The target is an HPt domain-containing protein from Rhodoblastus.

Target sequence: MSLAHDEQNRSAPSCPIDLVHLSRQTMGDRALEHEVLALFERQASHIGGKLTTLETGADHVVRADLAHKLKGSARAVGAFAVAKAAENYEHSARAGLMRAMDSRQLQEALAEALGALRELNG

Starting antibody Fv, numbered sequentially along each chain: VH: EVQLVESGGGLVQPGGSLRLSCAASGFTFSSYIIHWVRQAPGKGLEWVASINPSNGITSYADSVKGRFTISADTSKNTAYLQMNSLRAEDTAVYYCARGKISRSRRRSTDRGLDYWGQGTLVTVSS VL: DIQMTQSPSSLSASVGDRVTITCRASQSDFSFLAWYQQKPGKAPKLLIYSATNLQSGVPSRFSGSRSGTDFTLTISSLQPEDFATYYCQQRSLNPIFTFGQGTKVEIK

This is the structural model for those sequences.
Amino acid sequence: MSLAHDEQNRSAPSCPIDLVHLSRQTMGDRALEHEVLALFERQASHIGGKLTTLETGADHVVRADLAHKLKGSARAVGAFAVAKAAENYEHSARAGLMRAMDSRQLQEALAEALGALRELNG
Amino acid sequence: EVQLVESGGGLVQPGGSLRLSCAASGFTFSSYIIHWVRQAPGKGLEWVASINPSNGITSYADSVKGRFTISADTSKNTAYLQMNSLRAEDTAVYYCARGKISRSRRRSTDRGLDYWGQGTLVTVSS
Amino acid sequence: DIQMTQSPSSLSASVGDRVTITCRASQSDFSFLAWYQQKPGKAPKLLIYSATNLQSGVPSRFSGSRSGTDFTLTISSLQPEDFATYYCQQRSLNPIFTFGQGTKVEIK
């Protein structure tokens, strides 16, 4: 589990989607919450898949732009672990310094968030 | 026959307080989020605050946080904006508007602000 | 920091002209965008919601479109009653609401 690697964040319950944040953003409209979570699931799956298939340094601008988009979408719905991992990925990609750890951390955060979404929308 | 009627505007000194009311009729009040939007003279629209009367959830623009409080009384179909520590830059026409809450999970839930009141003027001046 | 950039701030046009107004949103994909018309001394009126949906009672000469983070309001054949100020309004999940600066459409 990715949380086992971050001792500084152990005090918080593990929740890939901050539902309090989402409820505030939607003003408690449960139908809107459902819709925006479904939209995020589709976009996160799409971007995650594209990043997995883009492995060359020649594509670093495309990878950075995709990570930037994922970061914004993740912050909007309260997927803050995904947003942080996407931010790290974006910074590395723009610098031309893609590390295997950045890719792994992003894919792990995505897997946790998408798994949680299946339980919430399921 | 939908109506939103703002009231409570007037002249107030800086540092003063004022309470605006938005009286709603012609629709199911709890099915809508109520918004306050203001417009300074000759300027554009600025969102101020929102409330979902059915669950009491509120949201505020950064420019008014800590000074303004939005509330609703569902028995009177009325929303209120309590404005404290008023400043000259709060001078504006204040509109209330409604945004429908979707009842269907299969359809889009965003409908914009489909009805607006005619506004009430707040002037903050020494 | 996430803001709507609305352009142009004003334009002059003649009756019958095709008019296009643009708003650029942040890169957030959950932006729900609406367009409003406001005449002097009157409250705003909703024209378009969710970027492309025409509000009931609004003439079909009004349309909205989206390309990425660029949103466009089009008036296909400007009428005398269309001289007004137009605002876009983004509803996002963070922040919840912002308005564009407005576009004043004036008679040429």

All structures and outcomes here are computed predictions, and none has been confirmed by experiment.

The first round makes the heavy-chain substitution Ser50→Leu in CDR-H2, where serine just grazes the target's Met27. The modelled interaction gets far weaker, and the antibody can no longer be placed reliably. There may be too little room for leucine here. The starting design remains the template, the best design so far, on which each round builds.

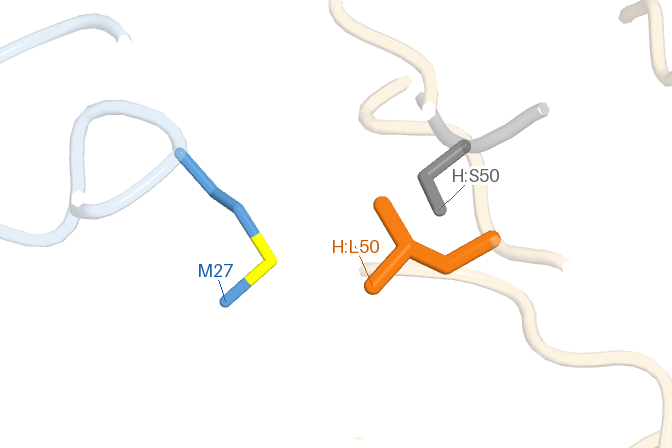
Heavy-chain Ser50→Leu beside target Met27, with the old side chain in gray, the new one in orange and the target in blue. These views use one predicted model apiece and draw its polar contacts as dashes; the description keeps to bonds found in a majority of the models.

Next comes heavy-chain Ser102→Thr in CDR-H3. The serine's backbone hydrogen-bonds to target Asp29. The substitution is predicted to be tolerated, but brings no gain and is not kept. Threonine only brushes target Asp29 and Ala31, which suggests that the bond is dispensable.

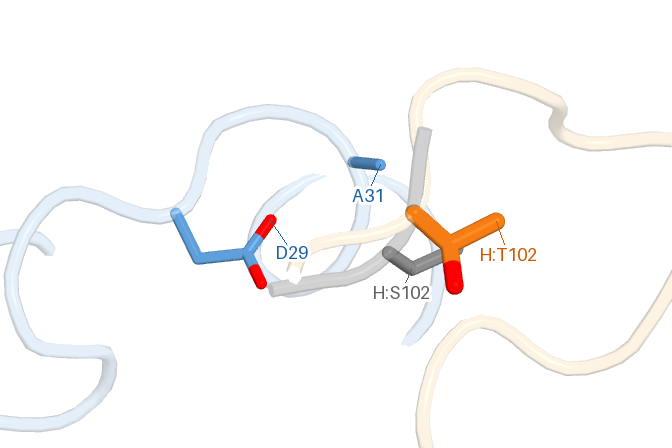
Heavy-chain Ser102→Thr with target Asp29 and Ala31.

Round three tries light-chain Asn94→Gln in CDR-L3, at a residue whose backbone hydrogen-bonds to target Gln25. The variant is level with the template in silico and is set aside. Glutamine also bonds to Gln25, so one polar contact probably stands in for another.

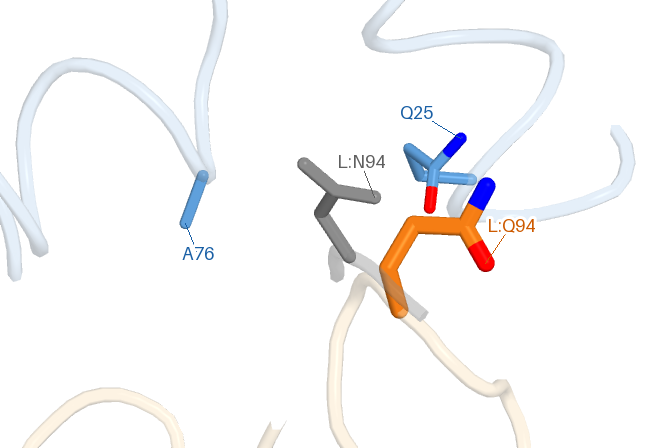
Light-chain Asn94→Gln with target Gln25 and Ala76.

In the same loop, light-chain Ser92→Ala removes a hydroxyl from a residue with no lasting target contact. The modelled interaction hardly changes, and the template stays. Alanine does not engage the target either, so there was probably little to gain or lose.

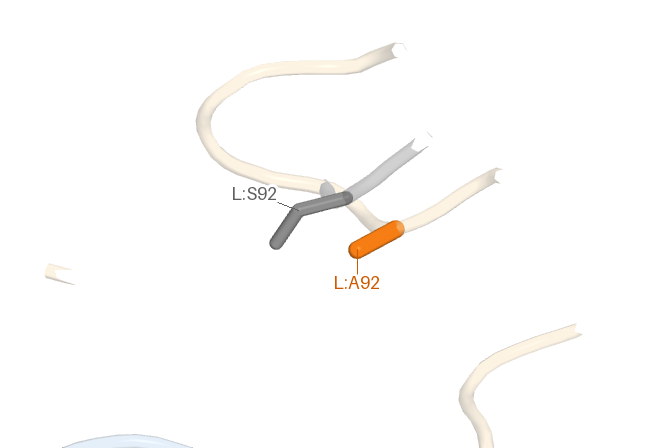
Light-chain Ser92→Ala, with no target residue near enough to show.

Round five pairs heavy-chain Arg105→Met, which rests against target His34, with light-chain Asn94→Ser, at the backbone bond to target Gln25. The pair is predicted to be neutral and is not carried forward. Methionine keeps His34 and adds target Ala31, while serine only skims Gln25. Other contacts come and go, and the gains may simply offset the losses.

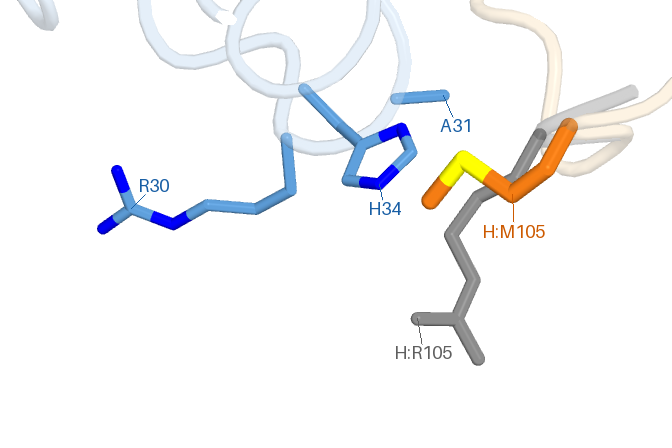
Heavy-chain Arg105→Met with target Arg30, Ala31 and His34.

Light-chain Phe32→Trp enlarges a CDR-L1 ring that lies against Leu32 and Val36 on a target helix. This variant outperforms the template in silico and replaces it. Tryptophan retains both hydrophobic partners, and also packs against and hydrogen-bonds to target Glu35. Its ring NH, a donor that phenylalanine lacks, likely suits a greasy patch with an acidic edge. That seems to outweigh losses elsewhere, including the salt bridge from light-chain Asp29 to target Lys69.

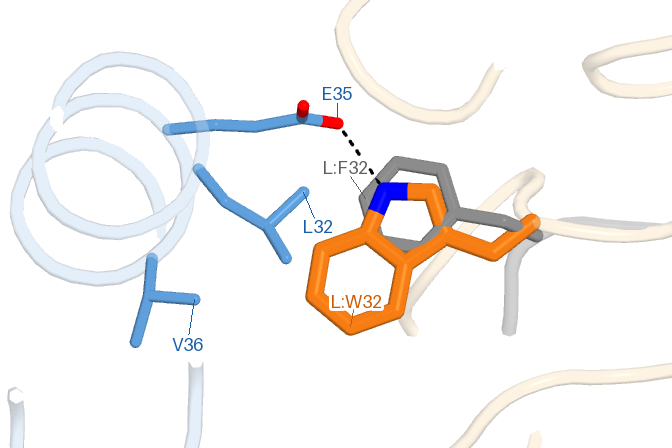
Light-chain Phe32→Trp with target Leu32, Glu35 and Val36, the old binder overlaid on the new pose.

Round seven combines heavy-chain Ser102→Lys and Ser104→Gly. The first serine bonds through its backbone to target Asp29, and the second lightly touches target Ala31. The modelled interaction gets weaker, so both are dropped. Neither new residue holds a stable contact, and heavy-chain Thr109 lets go of target Ala31, Leu32 and Glu35. CDR-H3 probably rearranges, though either substitution could be responsible.

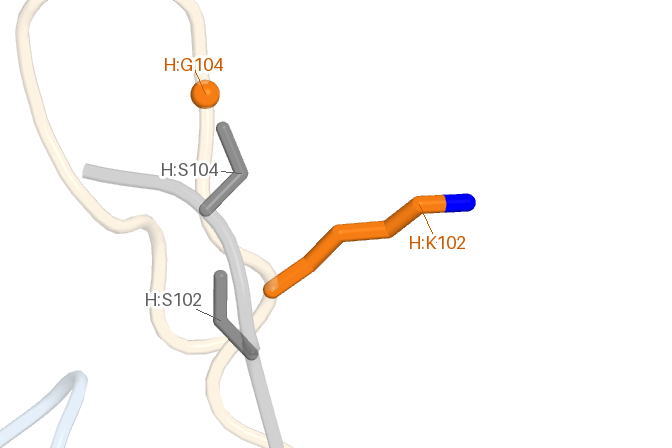
Heavy-chain Ser102→Lys and Ser104→Gly, with no target residue close enough to draw.

Heavy-chain Ser50→Asp and Asn55→Ser both border target Met27: in the current template, Ser50 packs against it and Asn55 hydrogen-bonds to its backbone. The pair is predicted to be severely damaging and is discarded. Both contacts survive, although some in CDR-H3 shift. Placing a charge against hydrophobic methionine is a plausible cost, but this round does not separate the two substitutions.

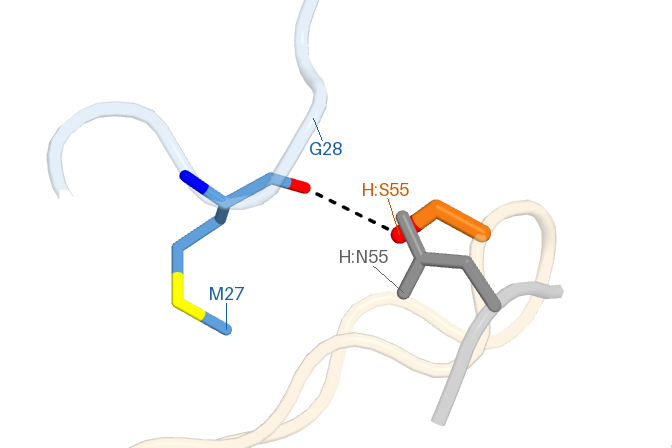
Heavy-chain Asn55→Ser with target Met27 and Gly28.

Round nine makes light-chain Trp32→Lys and Leu93→Glu. The tryptophan covers target Leu32, Glu35 and Val36, and the leucine meets target Gln25, Val36 and Ala76. The variant underperforms badly in silico, leaving the template in place. No dependable pose emerges, likely because charged side chains are poor replacements on this largely nonpolar surface.

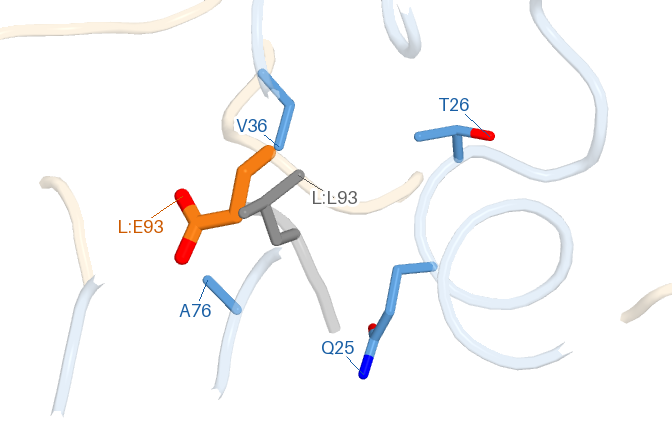
Light-chain Leu93→Glu with target Gln25, Thr26, Val36 and Ala76.

Back in CDR-H2, heavy-chain Asn52→Trp replaces an amide that hydrogen-bonds to the backbone of target Met27. The modelled interaction gets much weaker, and the asparagine stays. The variant's pose is uncertain, but a bulky ring presumably cannot reproduce a close polar fit against this target loop.

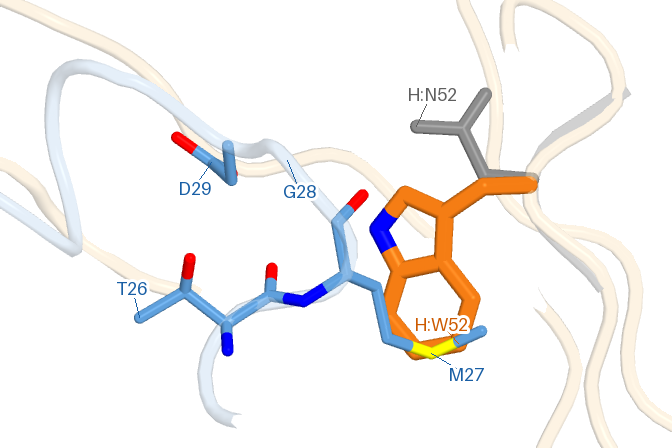
Heavy-chain Asn52→Trp, overlaid on the earlier pose, with target Thr26, Met27, Gly28 and Asp29.

Round eleven exchanges two heavy-chain arginines, Arg103→Thr and Arg105→Pro. The first has no stable target contact, and the second leans on target His34. Together they are predicted to be advantageous, and both enter the template. Threonine stays free of the target and proline keeps His34, while light-chain Phe30 gains packing against target Phe40, Ser73 and Ala76. The local contacts do not explain the gain; a stiffer or less charged CDR-H3 may let the antibody seat better.

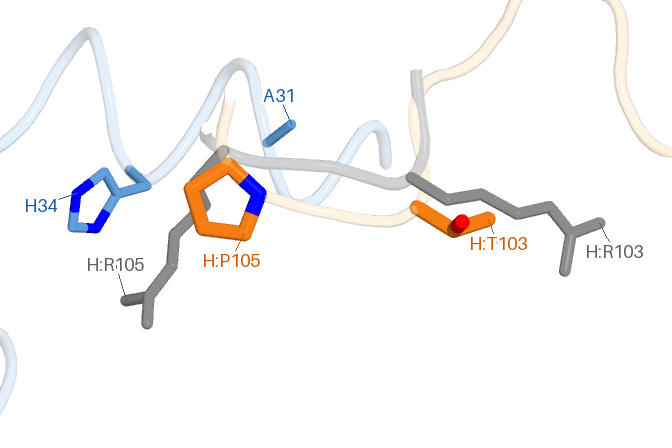
Heavy-chain Arg103→Thr and Arg105→Pro with target Ala31 and His34.

Heavy-chain Ser102→Pro follows, at a serine that now only grazes target Asp29 and Ala31. It underperforms by a wide margin in silico and is not kept. Proline still brushes Asp29, so the contacts say little about why. Since threonine was tolerated here, proline's restricted backbone or missing NH is a reasonable suspect.

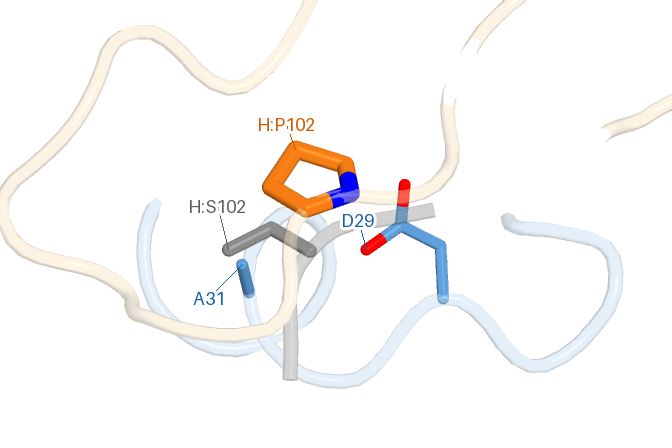
Heavy-chain Ser102→Pro with target Asp29 and Ala31.

Round thirteen changes that serine again, heavy-chain Ser102→His, along with light-chain Phe30→Leu. The phenylalanine nestles among target Val36, Leu39, Phe40, Ser73, Ala76 and Val77. The modelled interaction gets weaker, and the template holds. Histidine makes backbone hydrogen bonds to target Asp29, Arg30 and Ala31, but leucine reaches only Leu39. Underfilling that pocket probably costs more than the new bonds return, though neither substitution is tested alone.

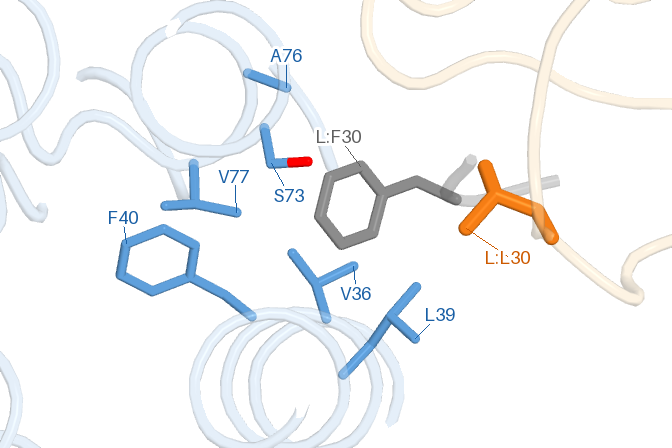
Light-chain Phe30→Leu with target Val36, Leu39, Phe40, Ser73, Ala76 and Val77.

Light-chain Pro95→His alters a CDR-L3 residue that sits against target Met27. The substitution is predicted to be highly damaging and is rejected. Histidine still meets Met27, but light-chain Asn94 loses its bond to target Gln25, and light-chain Phe30 loses target Ala76. The proline may matter chiefly for holding the loop's shape.

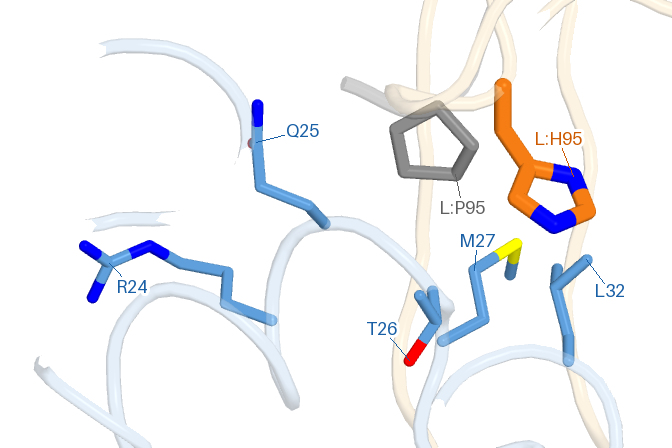
Light-chain Pro95→His with target Arg24, Gln25, Thr26, Met27 and Leu32.

Round fifteen joins heavy-chain Thr109→Ser with light-chain Asn94→Pro. By now the threonine only skims target Leu32 and Glu35, while the asparagine's backbone bonds to target Gln25. The modelled interaction gets stronger, and both are kept. Serine packs against target Ala31 and Leu32, and hydrogen-bonds to Glu35 and the Ala31 backbone. Proline gives up the Gln25 bond, but light-chain Pro95 now reaches Gln25 and light-chain Phe97 reaches target Met27. A closer-fitting hydroxyl, a firmer CDR-L3 or both could explain the gain.

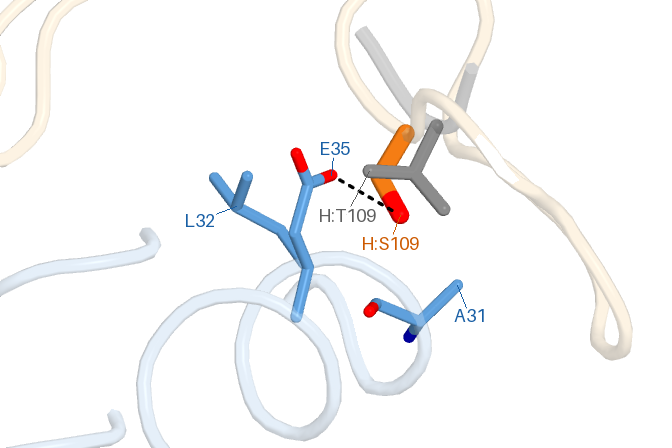
Heavy-chain Thr109→Ser with target Ala31, Leu32 and Glu35.

This is the best design overall, and it far outperforms the starting antibody in silico. It carries heavy-chain Arg103→Thr, Arg105→Pro and Thr109→Ser, with light-chain Phe32→Trp and Asn94→Pro.

Final sequence: VH: EVQLVESGGGLVQPGGSLRLSCAASGFTFSSYIIHWVRQAPGKGLEWVASINPSNGITSYADSVKGRFTISADTSKNTAYLQMNSLRAEDTAVYYCARGKISTSPRRSSDRGLDYWGQGTLVTVSS VL: DIQMTQSPSSLSASVGDRVTITCRASQSDFSWLAWYQQKPGKAPKLLIYSATNLQSGVPSRFSGSRSGTDFTLTISSLQPEDFATYYCQQRSLPPIFTFGQGTKVEIK

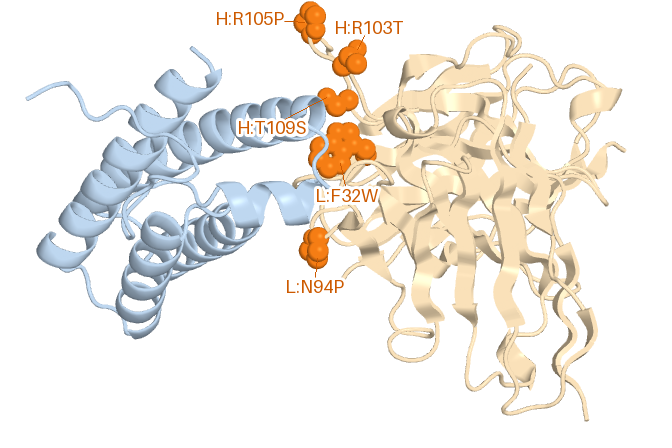
The final complex, with the target in pale blue, the antibody in pale orange and the side chains that differ from the start as orange spheres.

Against this target's helices, the predictions favor large hydrophobic side chains from the light chain: Phe30 in the pocket between target Val36 and Val77, Leu93 alongside, and Trp32, whose donor reaches target Glu35. That tryptophan is the only gain traced to a single substitution. Around target Met27, they favor compact, uncharged heavy-chain residues, with Ser50 beside it and Asn52 and Asn55 bonding to its backbone. Heavy-chain Ile33 and Ile57 and light-chain Pro95 and Phe97 supply the nonpolar packing there.

A small hydroxyl at heavy-chain 109, threonine at heavy-chain 103, and prolines at heavy-chain 105 and light-chain 94 are favored as parts of pairs. The predictions argue against bulk at heavy-chain 50 or 52, proline at heavy-chain 102 and replacing light-chain Pro95. On the evidence of paired substitutions, they also discourage shrinking light-chain Phe30 or putting charges at heavy-chain 50 and light-chain 32 and 93.